# Shaping a Nanobody Around an Exposed Leucine on a Bacterial Phosphoesterase

A leucine stands on the surface of this target, a phosphoesterase from bacteria. On its helix it has a methionine and an aspartate for neighbors, so a binder must satisfy grease and negative charge side by side. The binder is a nanobody, a single antibody domain that reads its target mainly through three loops, CDR1 to CDR3. All structures and binding effects described here were calculated; none was measured in a laboratory.

Target sequence: MSDASLVIGLISDTHGQVRADVHRALGGVAFILHAGDVCGDEVLMELDLIAPTIAVRGNCDDPDHPRLVRAIERVERGVRIHVSHGHELGVPTVDRLLAAYDADVIVYGHTHRPLFARAGARLVVNPGAAGPRRFDIVPSVARLTIGAGGAVDVELVELSA

Starting binder sequence: QVQLVESGGGLVQAGGSLKVSCAASGRNLDIYLVAWFRQAPGKEREFVSGIRDDGRIGYADSVKGRFTISRDNTKNTVSLQMDSLKPEDTAVYYCAARVEELRGTDQGSPTLYWGQGTQVTVSS

The predicted pose of the binder on its target:
Amino acid sequence: MSDASLVIGLISDTHGQVRADVHRALGGVAFILHAGDVCGDEVLMELDLIAPTIAVRGNCDDPDHPRLVRAIERVERGVRIHVSHGHELGVPTVDRLLAAYDADVIVYGHTHRPLFARAGARLVVNPGAAGPRRFDIVPSVARLTIGAGGAVDVELVELSA
Amino acid sequence: QVQLVESGGGLVQAGGSLKVSCAASGRNLDIYLVAWFRQAPGKEREFVSGIRDDGRIGYADSVKGRFTISRDNTKNTVSLQMDSLKPEDTAVYYCAARVEELRGTDQGSPTLYWGQGTQVTVSS
């Protein structure tokens, strides 16, 4: 078993665009979790070049798209990870996400605003929006690191181009 | 070591056609995804088209209906047929591939490789 940490790419709200800087920002991750509003099959194709990509359906996505699921549930090194877009809750607040989903790490999108919130040992993460720039919000992704003992850390990576 | 080699670039008149190809050199390769990117001078590199090992194909909106990607399984070659070419298609075209080099019963990790690029120039 490797001593190396497991690094997972978190991306959301690409809205049909993969910015060139995403290749740097998510370089070396083991796989990518996309929290919805993919808005084009070509986005998944490009992300798959970086790492194997699993994606949930957001509100702009084709409801019948064969690669998009309602939610992702995974266990990595004993850490339970939930991913959904968040629009299913109306306004996805930290409290609503923690109440709705029984996971150690809850990843969502929809709001386009990066958010990292801890509730005890549980973590709620929005990696921000990675697609076209909207308002004053700098596009971003996140890197989720799970250590050998299950320690969880998250890093926001702002996209410059 | 795995290498990707593009070929088929050149000069063509607007409205014409050109075919570029990407060949992967190496033994016992498992090719998961091949994609074409292009970069015009002063612009960011952009996705053009891709094809997965399960047969799924993607195209950028700007080329949809004009470009066709295909795979030749017998030669580890992916081609991009470019029809109805426009001056704005002028760029260096790069192939990129996620490739796993198979060694006996052990599998390595898939790795991303880039070709050196082939110039496509569309004159008005």
């Amino acid at each position: 078993m490797s001593d190396a940490s497991l690094v997972i790419g978190l991306i959301s709200d690409t809205h049909g665009q993969v910015r060139a800087d995403v290749h740097r920002a998510l370089g070396g991750v083991a796989f990518i979790l996309h929290a919805g509003d993919v808005c084009g099959d070509e986005v998944l194709m490009e992300l798959d070049l970086i790492a194997p990509t699993i994606a949930v359906r957001g509100n702009c996505d084709d409801p019948d798209h064969p690669r998009l699921v309602r939610a992702i549930e995974r266990v990595e090194r004993g850490v339970r990870i939930h991913v959904s877009h968040g629009h299913e809750l109306g306004v996805p607040t930290v409290d609503r996400l923690l109440a709705a989903y029984d996971a150690d790490v809850i990843v969502y999108g929809h709001t386009h605003r990066p958010l990292f919130a801890r509730a005890g040992a549980r973590l709620v993460v929005n990696p921000g929006a990675a697609g076209p720039r909207r308002f004053d919000i700098v596009p971003s992704v996140a890197r989720l690191t799970i250590g050998a003992g299950g320690a969880v850390d998250v890093e926001l990576v702002e996209l410059s181009a | 070591q795995v290498q990707l080699v593009e070929s088929g670039g050149g000069l063509v008149q607007a409205g014409g056609s050109l075919k570029v190809s990407c060949a992967a050199s190496g033994r016992n390769l498992d090719i998961y995804l091949v994609a074409w990117f292009r970069q015009a001078p002063g612009k960011e590199r952009e996705f053009v088209s891709g094809i997965r090992d399960d047969g799924r194909i993607g195209y950028a909106d700007s080329v949809k209906g004009r470009f066709t990607i295909s795979r030749d399984n017998t030669k580890n070659t992916v081609s991009l047929q470019m029809d109805s070419l426009k001056p704005e298609d002028t760029a260096v075209y790069y192939c990129a591939a996620r490739v796993e080099e198979l060694r006996g019963t052990d599998q390595g990790s898939p790795t991303l490789y880039w070709g050196q690029g082939t110039q496509v120039t569309v004159s008005s």

Residues are numbered sequentially along each chain. The target's leucine is L49, and its neighbors are M45 and D48. In the modelled starting complex, the binder's L33 (CDR1) lay against all three. R52 (CDR2) rested on M45 and formed a salt bridge with D48, though it also sat near the like-charged R67 of the target. R98 (CDR3) hydrogen-bonded through its side chain to the backbone of D48, L49 and I50, and L112 (CDR3) covered L49. Framework residues contributed too: F37 and F47 packed around M45, E46 and their neighbors, and E44 met A20. The binder's D61 sat near the target's E42, another pair of like charges.

## Round 1: R56N/R98L

R56N/R98L in the binder was predicted to weaken binding to the target. R56, in CDR2, had made only light contact with the target's D41, M45, H65, P66 and R67. R98, in CDR3, had held the backbone of D48, L49 and I50 and packed on L49. The variant could not be placed reliably, so its new contacts cannot be read. A likely factor is that leucine cannot make arginine's hydrogen bonds, but the two swaps were not separated. The starting design remained the running best.

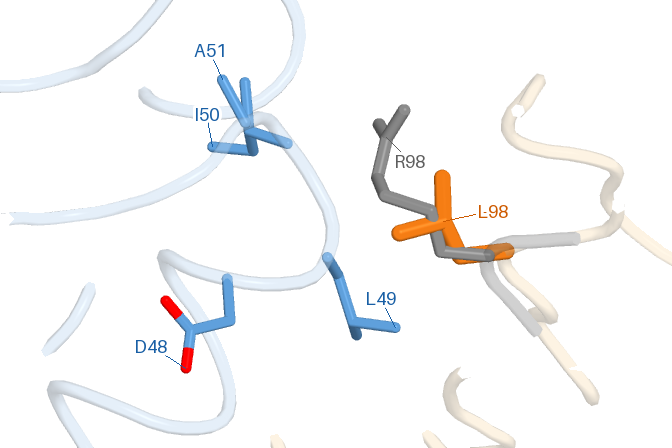
R98L in the binder, with the old side chain in gray, the new one in orange and the target's D48, L49, I50 and A51 in blue. These views use one predicted model apiece and draw its polar contacts as dashes; a bond that most other predictions lack is treated as absent in the text.

## Round 2: I51V/A96L/L112F

With I51V/A96L/L112F applied, binding to the target was presumably reduced. I51 (CDR2) had brushed M45, A96 (CDR3) had brushed L49, and L112 (CDR3) had packed firmly on L49. No dependable placement emerged for the new side chains. All three swaps kept the surface nonpolar, so lost greasiness is not the explanation; the added bulk of leucine and phenylalanine near L49 may have fitted poorly. The running best was unchanged.

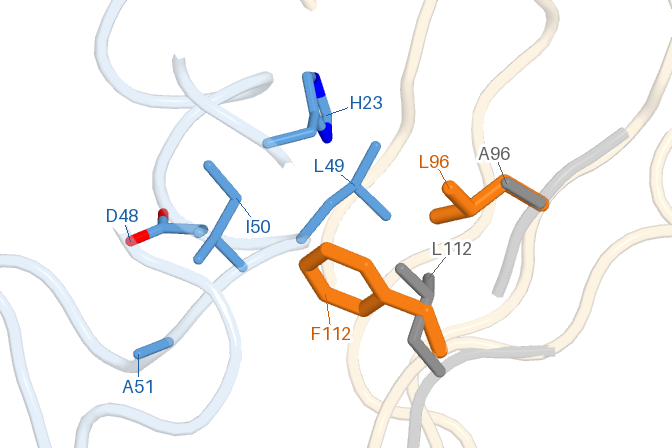
L112F and A96L, laid onto the earlier design's pose, near the target's H23, D48, L49, I50 and A51.

## Round 3: A35T/I57S/R98W

The A35T/I57S/R98W form of the binder was predicted to grip the target far less tightly. A35 (CDR1) had lightly touched L49 and I57 (CDR2) had lightly touched M45, while R98 carried its backbone hydrogen bonds and its packing on L49. The model offered no trustworthy arrangement for the replacements. Tryptophan is large and aromatic but lacks arginine's charge and flexible reach, which may have mattered here. The design was set aside, with blame unassigned among the three swaps.

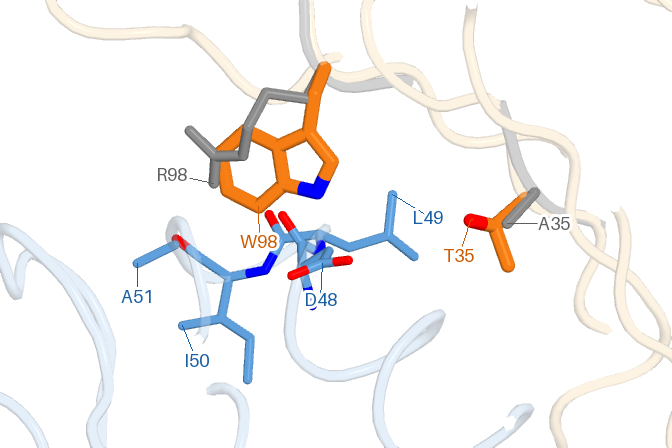
R98W and A35T, laid onto the earlier design's pose, near the target's D48, L49, I50 and A51.

## Round 4: L33D/L112V

With the running best as the baseline, L33D/L112V was predicted to lower affinity for the target by a wide margin. L33 had packed on M45, D48 and L49, and L112 on L49. Where the new side chains would settle could not be determined. L33D put a negative charge where a nonpolar side chain had been, close to the target's own negative D48, so repulsion and lost greasy contact are plausible causes. L112V was the milder change, from one nonpolar residue to a smaller one. The starting design stayed in place.

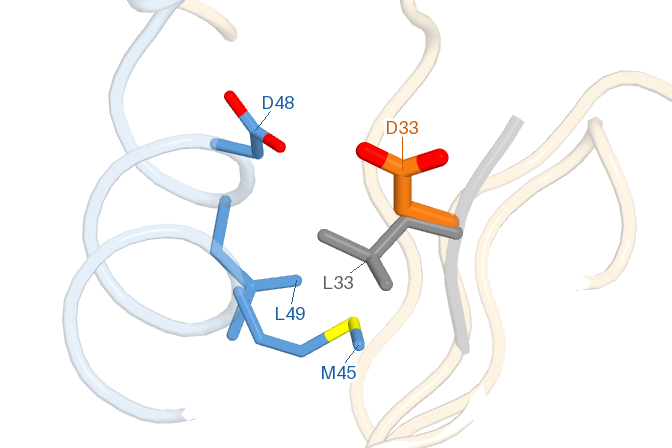
L33D, laid onto the earlier design's pose, near the target's M45, D48 and L49.

## Round 5: G50V/R56N

For G50V/R56N, the model expected binding to fall a long way. Both positions lie in CDR2. G50 had grazed M45, and R56 had lightly touched D41, M45, H65, P66 and R67. The predicted complex was too uncertain to show what replaced those contacts. Valine adds a branched side chain where glycine had none, so crowding is one possible reason, although R56N also removed a positive charge. The running best did not change.

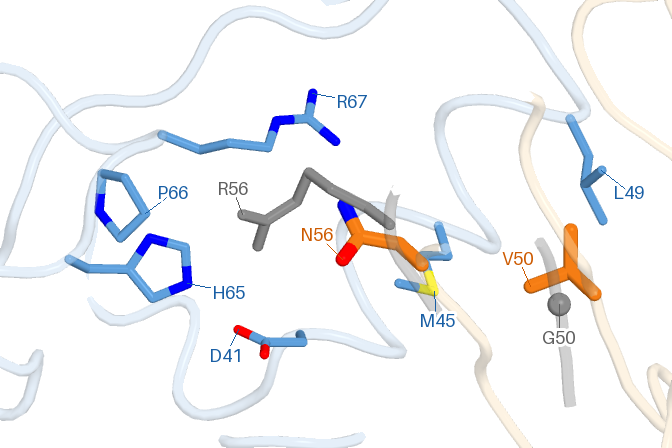
R56N and G50V near the target's D41, M45, L49, H65, P66 and R67.

## Round 6: L33M/R56N/R98H

L33M/R56N/R98H in the binder was predicted to weaken binding to the target severely. L33 had covered M45, D48 and L49, R56 had made scattered light contacts, and R98 had bonded to the backbone of D48, L49 and I50. Again, no new contacts could be assigned with confidence. Methionine is still nonpolar, but histidine is shorter than arginine and may not have spanned the same distance. With three swaps together, the loss cannot be apportioned, and the starting design carried on.

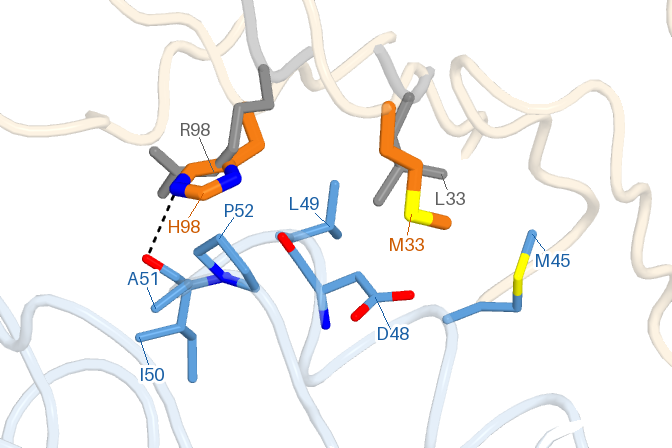
R98H and L33M near the target's M45, D48, L49, I50, A51 and P52.

## Round 7: Q107K/L112V

With Q107K/L112V applied, binding to the target was presumably enhanced, and by a large margin. Both positions are in CDR3. Neither Q107 nor its lysine replacement made a steady contact with the target, and V112 packed on L49 just as L112 had. Nearby, R98 gained packing on P52 but lost its hydrogen bond to the backbone of I50. These modest changes do not account for so large a predicted gain, nor do they show which swap mattered. Q107K/L112V was carried forward as the new running best.

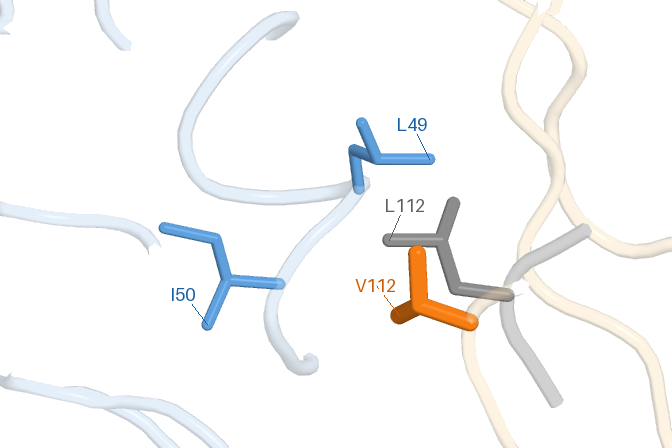
L112V near the target's L49 and I50.

## Round 8: Y59V/R98T

The Y59V/R98T form of the binder was predicted to grip the target far less tightly. Y59 (CDR2) had lightly touched E42, and V59 did the same. R98 had bonded to the backbone of D48 and L49 and packed on L49, A51 and P52; T98 kept only the packing on L49. The pose shifted, bringing salt bridges from R52 to D41 and from D106 to R74, plus packing of P110 on P52, while A96 left L49. Threonine is probably too short to replace arginine's contacts, and the new ones evidently did not compensate. The round 7 design stayed the running best.

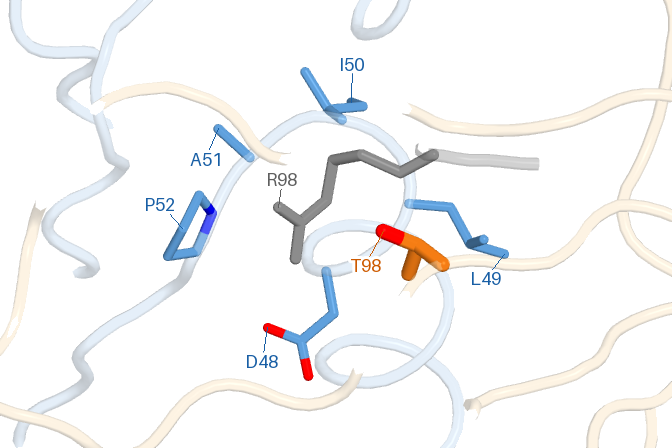
R98T near the target's D48, L49, I50, A51 and P52.

## Round 9: G50S/I57L/A96R

With the running best as the baseline, G50S/I57L/A96R was predicted to lower affinity for the target greatly. G50 and I57 (CDR2) had each touched M45 lightly, and A96 (CDR3) had packed on L49. The replacements had no dependable position in the model. A96R exchanged a small nonpolar side chain for a long charged one beside a greasy leucine, a likely mismatch, though the other two swaps may have contributed. The design was not kept.

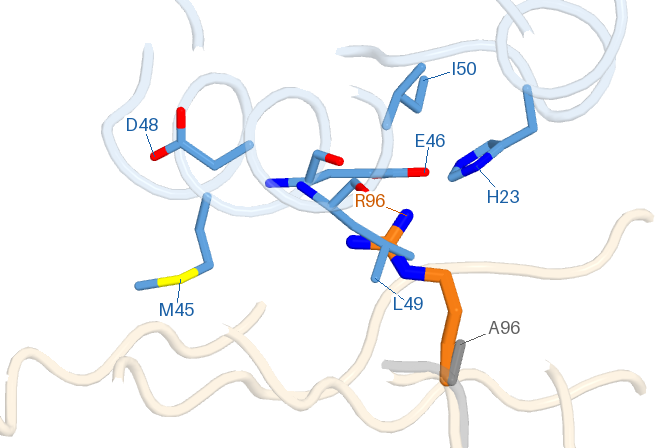
A96R, laid onto the earlier design's pose, near the target's H23, M45, E46, D48, L49 and I50.

## Round 10: G50R/G58N/R98L

For G50R/G58N/R98L, the model expected binding to fall sharply. G50 and G58, both in CDR2, had brushed M45, and R98 had held the backbone of D48 and L49 while packing on L49, A51 and P52. The outcome left no readable interface. R98L gave up arginine's hydrogen-bonding groups, while the other two swaps put larger polar side chains where glycines had faced M45. Any of these could have hurt. The running best stood.

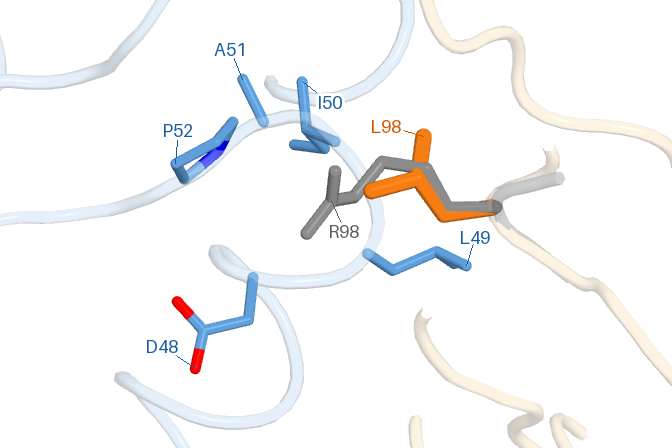
R98L, laid onto the earlier design's pose, near the target's D48, L49, I50, A51 and P52.

## Round 11: I51L/Y59I

I51L/Y59I in the binder was predicted to leave binding to the target about as it was. Both positions are in CDR2. L51 brushed M45 as I51 had, and I59 brushed E42 as Y59 had. With contacts this light before and after, a small effect is unsurprising: leucine and isoleucine are the same size, and the tyrosine had little hold to lose. The pair was not carried forward.

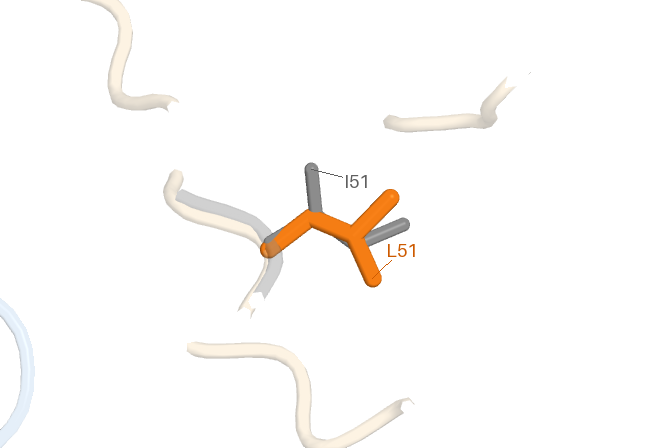
I51L in the binder, with no target residue close enough to be drawn.

## Round 12: Y59W/A96L/R98N

With Y59W/A96L/R98N applied, binding to the target was presumably reduced. The binder took up a different pose. W59 packed on M45, where Y59 had only touched E42, and L96 packed on H23, where A96 had packed on L49. N98 lightly touched H23, G27 and G28, whereas R98 had bonded to the backbone of D48 and L49 and packed on L49, A51 and P52. Asparagine is polar but much shorter than arginine, so its loss of reach may have outweighed the tryptophan's new contact. The round 7 design remained the running best.

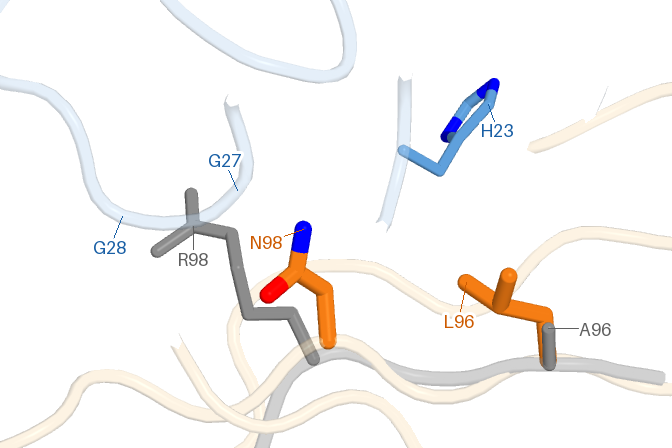
R98N and A96L, with the old binder laid onto the new pose, near the target's H23, G27 and G28.

## Round 13: R56I/G58F/R98M

The R56I/G58F/R98M form of the binder was predicted to grip the target far less tightly. R56 and G58 (CDR2) had lightly touched M45, and R98 had made its usual backbone hydrogen bonds and packing. None of the new contacts could be resolved. Methionine is long and flexible like arginine but carries no charge and cannot offer the same hydrogen bonds, a plausible part of the loss. The bulky phenylalanine at position 58 may also have crowded the site. The running best was retained.

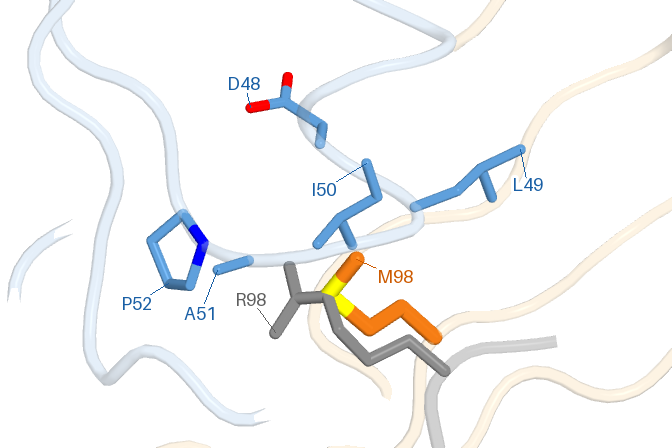
R98M near the target's D48, L49, I50, A51 and P52.

## Round 14: G58A/R103T/G104P

With the running best as the baseline, G58A/R103T/G104P was predicted to raise affinity for the target. G58 had only brushed M45, whereas A58 packed on both E42 and M45. In CDR3, positions 103 and 104 made no steady contact before or after. Alanine's small nonpolar side chain probably supplied the added CDR2 contact, but that does not prove it supplied the gain, since the three swaps came together. All three were carried forward in the new running best.

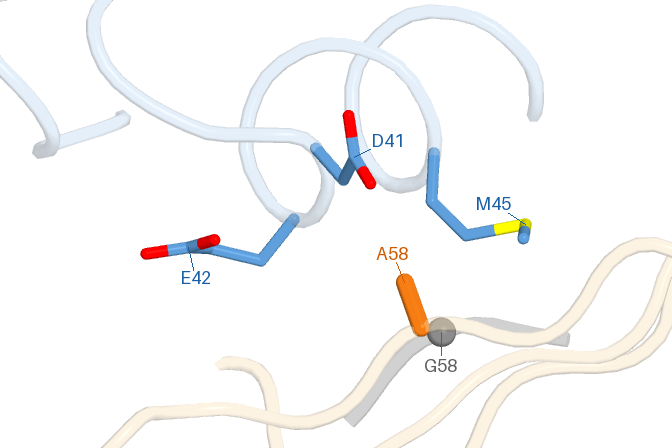
G58A near the target's D41, E42 and M45.

## Round 15: R56K/G108R/S109P

For R56K/G108R/S109P, the model expected binding to rise. R56 had sat near the like-charged R67; K56 lightly touched M45 instead. In CDR3, G108 and S109 had made no steady contact, but R108 brushed A30 and P109 packed on G28. Elsewhere in the loop, K107 gained a salt bridge with E76, and P110 packed on P52. The pairing of opposite charges at K107 and E76 is a reasonable contributor, but no single swap can claim the improvement. The three joined the running best.

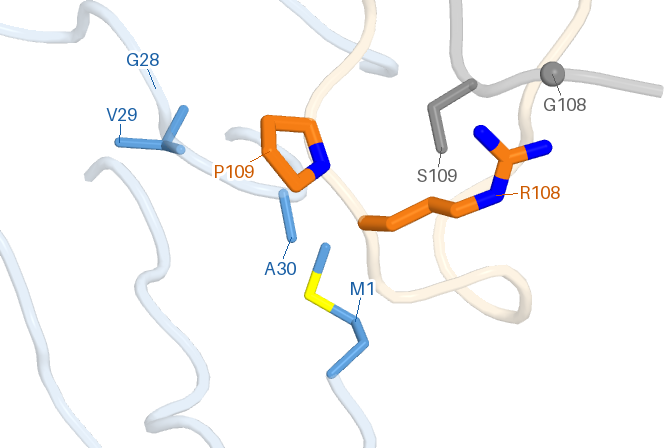
S109P and G108R, with the old binder laid onto the new pose, near the target's M1, G28, V29 and A30.

## Round 16: L33P/T103N

L33P/T103N in the binder was predicted to weaken binding to the target drastically. L33 had packed on M45, D48 and L49, and T103 had lightly touched P52. The variant's placement was too doubtful to interpret. Proline is nonpolar but smaller and more rigid than leucine, so it may not have filled the same space; T103N could have added to the loss. The round 15 design stayed the running best.

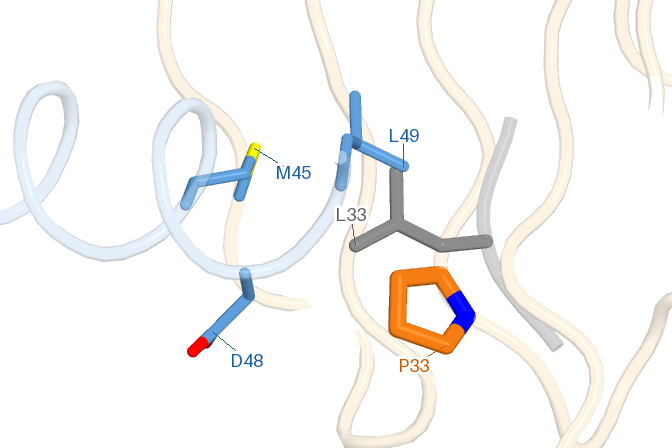
L33P near the target's M45, D48 and L49.

## Round 17: L33I/A58M

With L33I/A58M applied, binding to the target was presumably much reduced. L33 had covered M45, D48 and L49, and A58 had packed on E42 and M45. No reliable new contacts could be described. Isoleucine matches leucine in size and polarity but branches differently, and methionine is considerably larger than alanine, so shape is a likelier issue than greasiness. Which swap did more harm is unknown, and neither was kept.

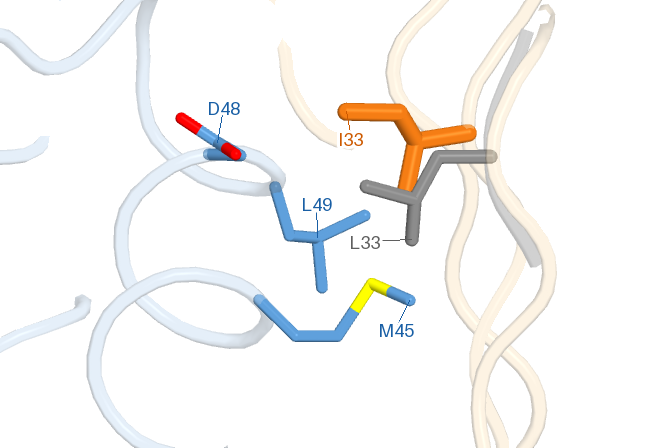
L33I near the target's M45, D48 and L49.

## The Best Design

The round 15 design finished as the overall best, predicted to bind far more tightly than the starting binder. It carries R56K, G58A, R103T, G104P, Q107K, G108R, S109P and L112V.

Final binder sequence: QVQLVESGGGLVQAGGSLKVSCAASGRNLDIYLVAWFRQAPGKEREFVSGIRDDGKIAYADSVKGRFTISRDNTKNTVSLQMDSLKPEDTAVYYCAARVEELTPTDKRPPTVYWGQGTQVTVSS

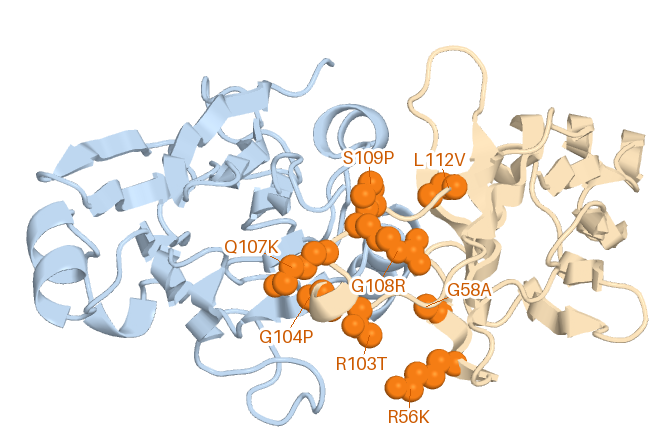
The whole final complex, with the target in pale blue, the binder in pale orange and the side chains that differ from the start as orange spheres.

## What This Target Wants from a Binder

The predictions favor a nonpolar center over M45 and L49. Leucine at position 33 suits it best so far: aspartate, methionine, proline and isoleucine all came with large predicted losses, though always alongside other swaps. F37 and F47 extend this greasy surface and were never varied. At 96, small alanine is favored over leucine or arginine. At 112, valine belongs to the best design, while phenylalanine appeared only in a weaker one.

Around that center, the predictions favor positive charge and hydrogen bonding. R52 pairs with D48. R98 reaches the backbone of D48, and every replacement tried there, whether greasy, aromatic or polar, came in a weakened design. Its length, charge and hydrogen-bonding groups together seem to matter, though no swap tested it alone.

CDR2 calls for restraint near M45. Valine, serine and arginine at 50 all accompanied large losses, so glycine is the cautious choice. At 58, alanine is favored over asparagine, phenylalanine or methionine. Lysine is acceptable at 56, whereas asparagine and isoleucine appeared only in weakened designs. Positions 51 and 59 tolerated a joint change between nonpolar side chains and offer little leverage.

The outer part of CDR3 can widen the contact. In the final model, P104 packs on F31, P52 and I54, P109 on G28, and P110 on A51 and P52, while K107 pairs with E76 despite the nearby positive R74. These features arrived in groups, so their separate worth remains open. What to avoid is clearer: negative charge beside D48, bulk against L49 or M45, and the loss of R98.